# Shaping a minibinder against an archaeal winged helix-turn-helix protein

A surface that mixes nonpolar side chains with arginines and lysines poses two problems for a binder. The nonpolar groups favor burial, while the charged groups beside them need either water or a polar partner. The ArnR1-like winged helix-turn-helix domain-containing protein from a Candidatus Bathyarchaeota archaeon presents such a site, here to an 88-residue helical minibinder.

Target sequence: MAVNKSSGNSHRGRLDIISDILEASRRKVRKTQLMYRCNLSFKQVEHYLGFLLERKLLCHVDGDPCTFKITSKGERFLQAYKSLLRLMG

Starting binder sequence: DDDDDDDDVTEDDVRRLWRAFRSASSDAELREVRERALAILRRVRHSRDTRIIKRAAAVGFRFAFNAPSALSSEEFDEIFDLALDILA

Here is the predicted structure of the unmutated complex.
């Protein structure tokens, strides 16, 4: 019955969650898929999607308000986040 | 070796920024962190120590994403873009 990564969510910081969402959105993805793949509650996913859309790290695709994909700015975030992890550990 | 180091960002400047960020809780404290972060990031490329440049960018990056309400959209984008140019 080891089905979910519940322990991963208990320690993740804000940047870790953002990174997980952006990684999961390299191909177009729906909100419910993000909730499942990133172990996010409905409240959390709405919070992060609102932030990521506002800052243009993520965008809507296919004219569908429930389908998302990483932007080029989001890809640059992921590269910077990897560098940050090496510096700060 | 006798280079003038006026306006150089130092490791102490970055350490003070990090401590101010970690201790900030009021809106006024966060605004001071914002001003200090922007000032450091605009000038840090003049440093000859790449570790200072990268550490300042890392602190600014963490600040922008952990306290976005302290920043206007323009300020967020500025910190984000400066930090990305250094870190990526």

Every judgment of binding below comes from a prediction, and the structures too are computed rather than measured. Each step alters the best design so far and is compared with it.

## Step 1: A88L

The binder's last residue, A88, only grazes target R76, Q79 and A80. Replacing it with leucine is predicted to stabilize the complex, and the change is kept. Leucine rests against all three residues, probably because its longer nonpolar side chain covers surface that a methyl group hardly reaches.

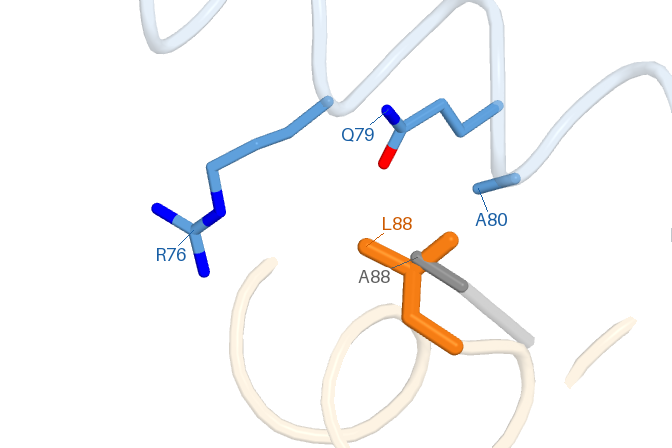
A88L near target R76, Q79 and A80, with the old side chain gray, the new one orange and target residues blue. Dashes in these pictures mark polar contacts in a single prediction; the text goes by what most predictions agree on, which may be fewer bonds.

## Step 2: A58E, N66D and S73E

Three acidic residues enter together. In binder helix 4, A58 lies against target L84 and M88, and N66 against target R14; in helix 5, S73 hydrogen-bonds to target R55. The variant ranks lower and is set aside.

E58 keeps alanine's partners, while D66 and E73 form salt bridges with target R14 and K56, respectively. Contacts also shift elsewhere, with binder F61 and R62 both leaving target L84. The new charge pairs evidently do not ensure a gain, although no single change can be blamed here.

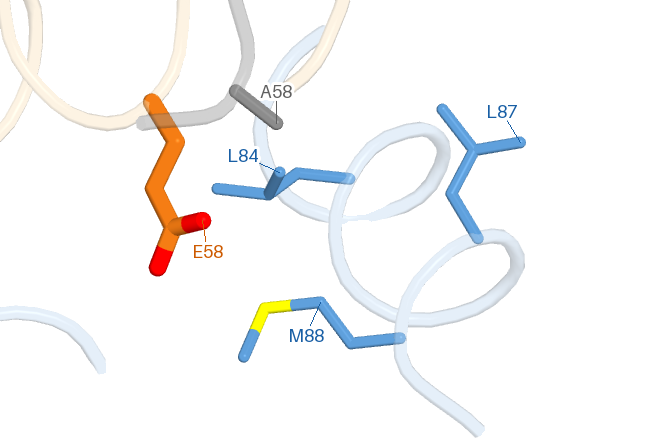
A58E beside target L84, L87 and M88.

## Step 3: N66D

Binder N66, which leans on target R14, now becomes aspartate on its own. This design is predicted to bind far more weakly and is dropped. D66 scarcely reaches the arginine, and binder R62 loses contact with target L84. A carboxylate is costlier than an amide to remove from water, and this position may repay that cost poorly, even when a salt bridge forms as in step 2.

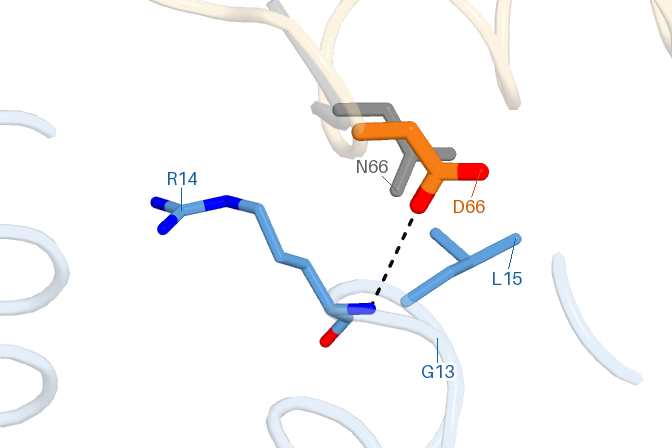
N66D with target G13, R14 and L15.

## Step 4: F61I, L84I and L87N

Binder F61 sits among target L15, F77, A80 and L84. In helix 5, binder L84 touches target R76, while binder L87 meets target A80 and S83, with a backbone hydrogen bond to the latter. With isoleucine at the first two positions and asparagine at the third, the design ranks far lower and is discarded.

No reliable binding arrangement emerges. Losing a broad aromatic ring, making a leucine site polar and adding β-branched residues to helices could each contribute.

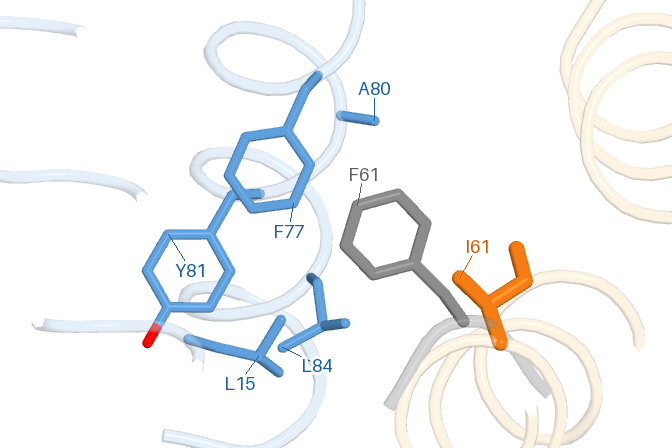
F61I, with the variant laid onto the earlier design's pose, among target L15, F77, A80, Y81 and L84.

## Step 5: K54G, A58E and S73E

The two glutamates of step 2 return, joined by glycine in place of binder K54, which lies against target L87. As before, A58 touches target L84 and M88, and S73 hydrogen-bonds to target R55. The combination ranks higher, and all three changes are carried forward.

G54 makes only glancing contact, E58 retains both neighbors, and E73 pairs with target K56. Binder L71 gains a backbone hydrogen bond to target R55, although binder F61 and R62 leave target L84 and binder P68 leaves target F51. The charge pair may help, but no change is isolated. Together with step 3, the result points to N66D as a liability in step 2.

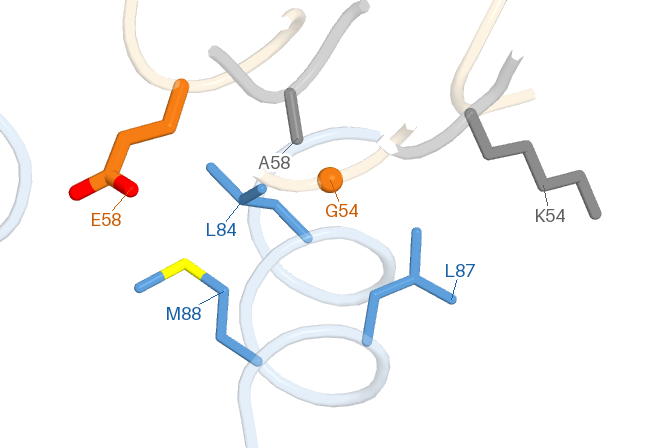
A58E and K54G near target L84, L87 and M88.

## Step 6: S72A and D77L

Alanine replaces binder S72, a loop residue with a backbone hydrogen bond to target R55, and leucine replaces D77, which forms a salt bridge from helix 5 to target K73. The pair is predicted to destabilize the complex greatly and is not kept.

The binder can no longer be placed with confidence. Leucine cannot balance the lysine's charge, and alanine may alter the loop's shape, so either change could be responsible.

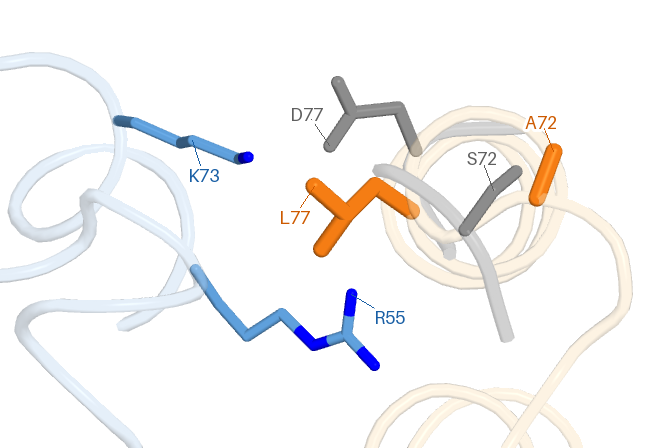
D77L and S72A, with the variant laid onto the earlier design's pose, near target R55 and K73.

## Step 7: E73W and L88E

Binder E73, the partner of target K56, becomes tryptophan, while binder L88, resting on target Q79 and A80, becomes glutamate. Predicted binding is much weaker, so the step 5 design stands.

The binder shifts, with W73 lying against target R55 and K56 and E88 forming a salt bridge to target R76. One charge pair is thus exchanged for another, and either that exchange or the bulky indole may draw the binder into a poorer fit.

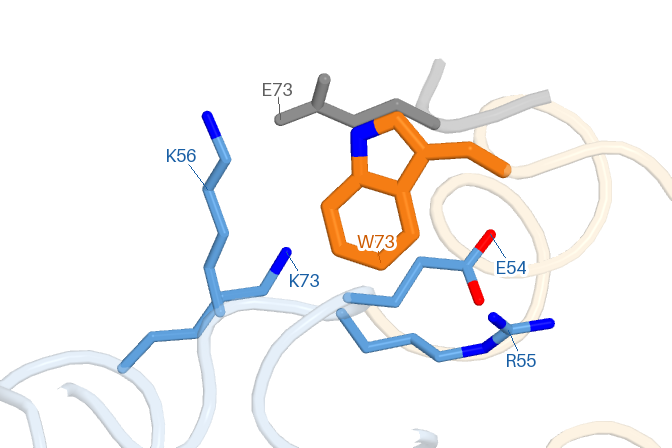
E73W among target E54, R55, K56 and K73.

## Step 8: F65L and L88R

Binder F65, in helix 4, nestles among target L15, I18, F51, L57 and F77 and has a backbone hydrogen bond to target R14. It becomes leucine, while L88, next to target Q79 and A80, becomes arginine. The design ranks far lower and is abandoned.

Its placement is too uncertain to assign contacts. Leucine may underfill the space the ring occupies, and arginine may be repelled by target R76; this step cannot separate the two.

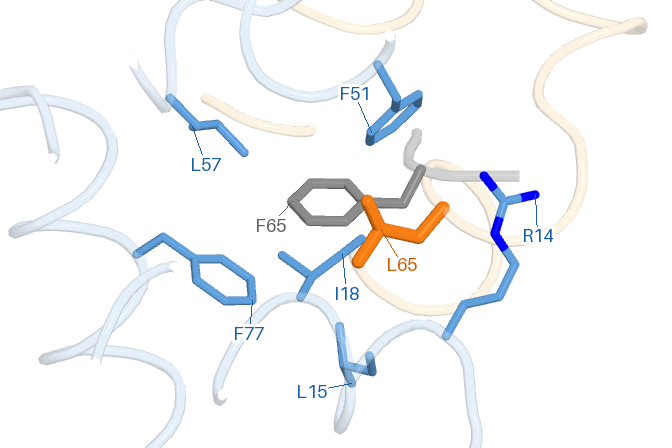
F65L with target R14, L15, I18, F51, L57 and F77.

## Step 9: F65P

The only change here is proline in place of binder F65, within the same nonpolar cluster. The complex is predicted to be far less stable, and phenylalanine stays. The binder adopts a different pose, in which P65 touches only target L15. Proline lacks both the ring's reach and the backbone NH that a helix uses, so lost packing and helix distortion are both plausible causes.

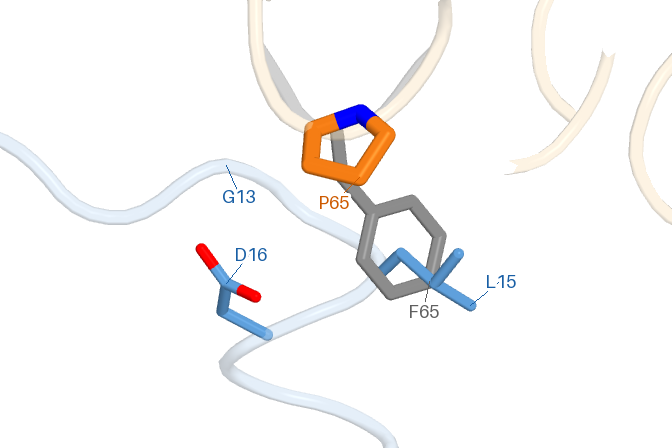
F65P, with the old binder laid onto the new pose, near target G13, L15 and D16.

## Step 10: L84V

Binder L84, which touches target R76 from helix 5, is shortened to valine. The variant is predicted to bind more tightly and becomes the best design so far. V84 settles against target A80, and binder N66 gains contact with target R14. A smaller nonpolar side chain may let the helix seat more comfortably. The isoleucine of step 4 is no test of this idea, since it comes with other changes.

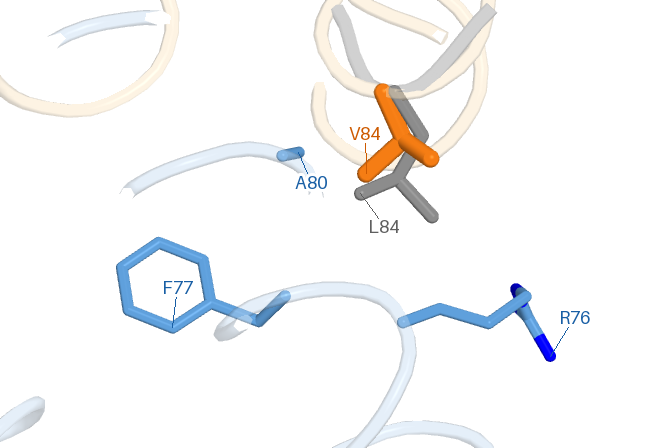
L84V beside target R76, F77 and A80.

## Step 11: P68S and L88Q

Serine replaces binder P68, which only brushes target R55 from helix 4, and glutamine replaces L88, which rests on target Q79 and A80. This design ranks higher, and both changes are retained.

S68 lies against target F51 and hydrogen-bonds to target R55 through both backbone and side chain. Q88 has no lasting contact, binder N66 loses its packing against target R14, and binder L87 loses its backbone hydrogen bond to target S83. Serine's new bonds offer a plausible explanation, though neither change is tested alone. The terminal packing gained in step 1 appears dispensable in this setting.

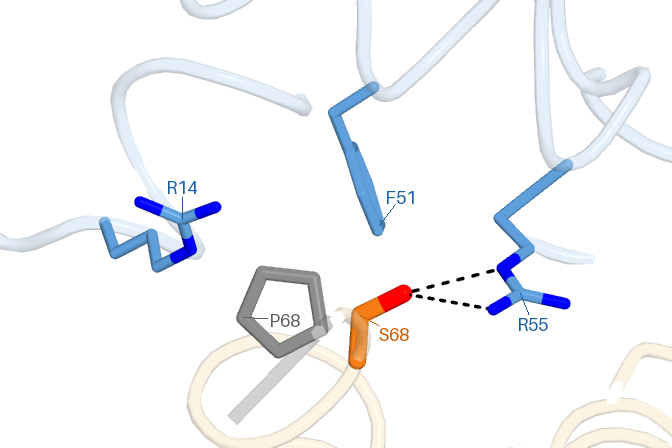
P68S with target R14, F51 and R55.

## Step 12: R62L

Binder R62, lying against target L15 from helix 4, becomes leucine. The ranking is essentially unchanged, and arginine is retained. L62 touches the same residue, while binder I53, F61 and N66 gain contacts with target L87, L84 and R14, respectively, to no clear benefit. Nonpolar contact, which either side chain can supply, seems sufficient here.

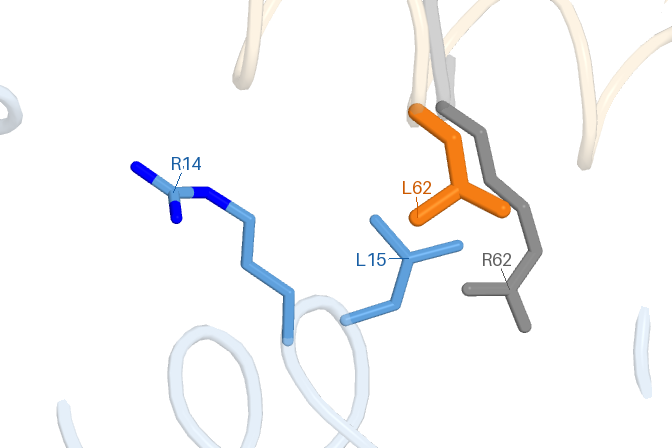
R62L beside target R14 and L15.

## Step 13: L30Y

Tyrosine replaces binder L30, a helix 3 residue with no persistent target contact. Predicted binding stays about the same, and the change is not adopted. Y30 also fails to engage the target steadily, which probably explains why the added ring matters so little.

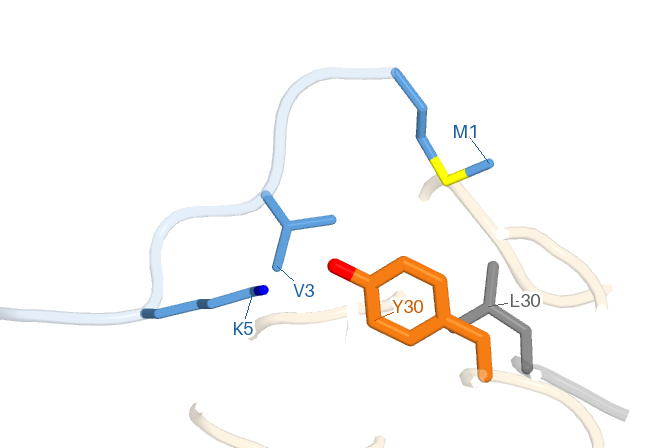
L30Y with target M1, V3 and K5.

## Step 14: A24S, F65H and E74R

Histidine replaces binder F65 in the target's nonpolar cluster, alongside A24S in a loop and E74R in helix 5, two positions without steady target contact. The variant ranks far lower and is set aside.

S24 and R74 remain unengaged. In a different pose, H65 hydrogen-bonds to target D16 and Y81 and touches target L85. The polar imidazole may suit the original cluster poorly, although indirect effects of the other changes cannot be excluded.

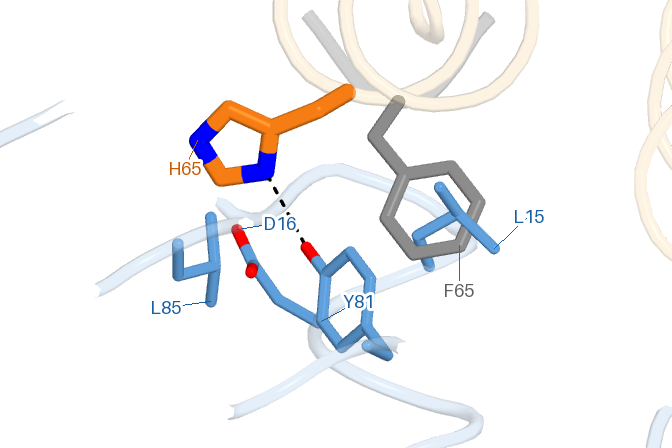
F65H, with the old binder laid onto the new pose, near target L15, D16, Y81 and L85.

## Step 15: T50G, R62L and F65H

All three changes fall in binder helix 4, where T50 grazes target L87, R62 touches target L15 and F65 occupies the nonpolar cluster. Together they are predicted to destabilize the complex severely, and none is kept.

The binder again sits differently, with G50 unengaged, L62 against target L84 and M88, and H65 against target Y81 and M88. Because R62L alone is neutral, suspicion falls on histidine, though glycine may also loosen the helix.

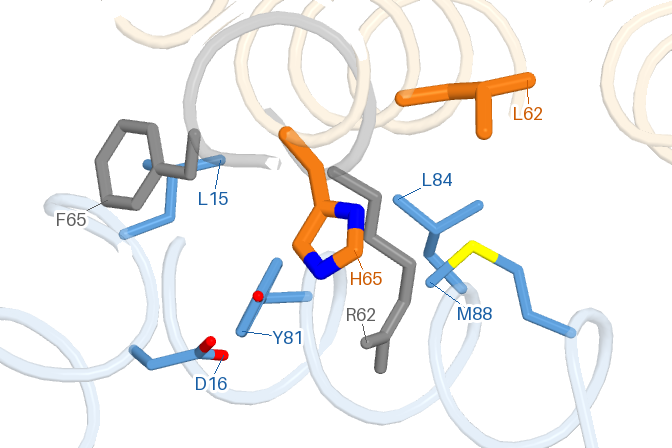
F65H and R62L, with the old binder laid onto the new pose, near target L15, D16, Y81, L84 and M88.

## Step 16: F65H and N66D

Histidine again replaces binder F65 in the nonpolar cluster, while the adjacent N66, hydrogen-bonded to target R14, becomes aspartate. Far weaker binding is predicted, leaving the step 11 design in place.

The pose shifts, so that H65 meets target Y81 and M88, D66 barely reaches target M88, and binder V84 loses contact with target R76. Since N66D is damaging alone, both changes may contribute. Every histidine variant leaves the original cluster, suggesting that aromatic character is not enough there.

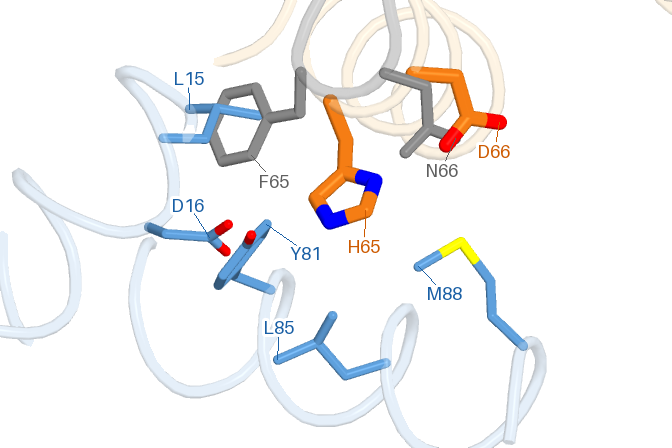
F65H and N66D, with the old binder laid onto the new pose, near target L15, D16, Y81, L85 and M88.

## Step 17: S47A

Binder S47, a loop residue with no sustained target contact, becomes alanine. The two designs rank about equally, and serine stays. A47 likewise has no steady partner, so the hydroxyl appears to matter little to the interface.

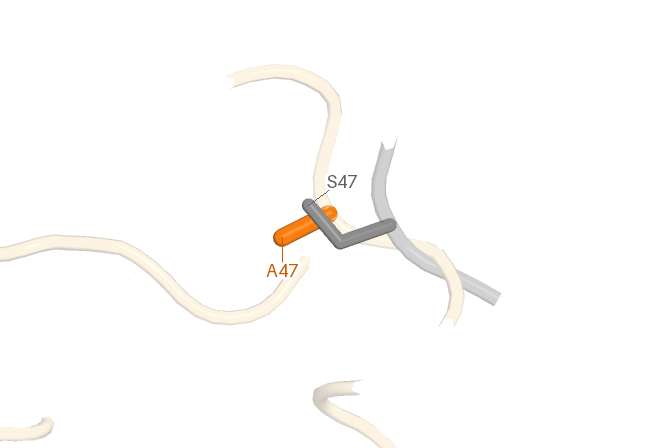
S47A, with no target residue close enough to be drawn.

## The resulting design

The best design overall is that of step 11, which ranks far higher than the start and has a confidently predicted interface. It carries K54G, A58E, P68S, S73E, L84V and A88Q, the last by way of leucine.

Final binder sequence: DDDDDDDDVTEDDVRRLWRAFRSASSDAELREVRERALAILRRVRHSRDTRIIGRAAEVGFRFAFNASSALSEEEFDEIFDLAVDILQ

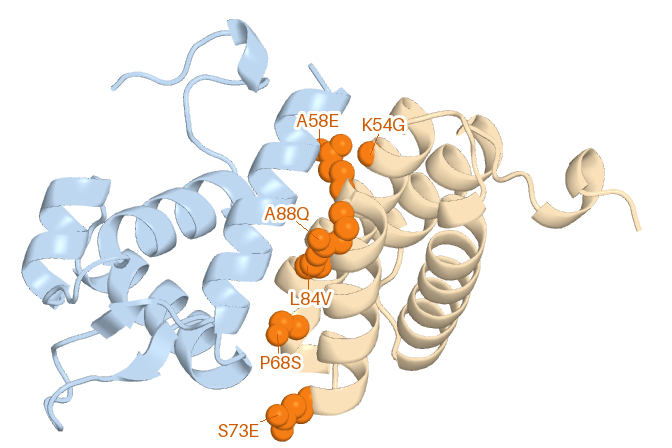
The whole final complex, with the target pale blue, the binder pale orange and side chains that differ from the start as orange spheres.

## What the target asks of a binder

The predictions favor a nonpolar core presented by binder helices 4 and 5. F65 sits among target L15, I18, F51, L57 and F77, and every variant that replaces it ranks far lower. Binder F61, F76 and F80 extend this aromatic surface, though the last two are untested. Near target A80, binder position 84 does better with valine than leucine, and binder L87 adds further packing.

Around this core, the favored design gives the target's basic residues polar partners. Binder E73, D77 and D81 pair with target K56, K73 and R76, respectively; binder S68 and the loop at L71 and S72 hydrogen-bond to target R55; and the neutral binder N66 hydrogen-bonds to target R14. Binder positions 30, 47 and 62 tolerate the substitutions tried.

The clearest things to avoid are aspartate at binder position 66, despite the neighboring arginine, and a smaller or more polar residue at 65. Combinations that remove F61, E73 or D77 are also strongly disfavored, so the predictions support preserving both the aromatic core and the charge pairs around it.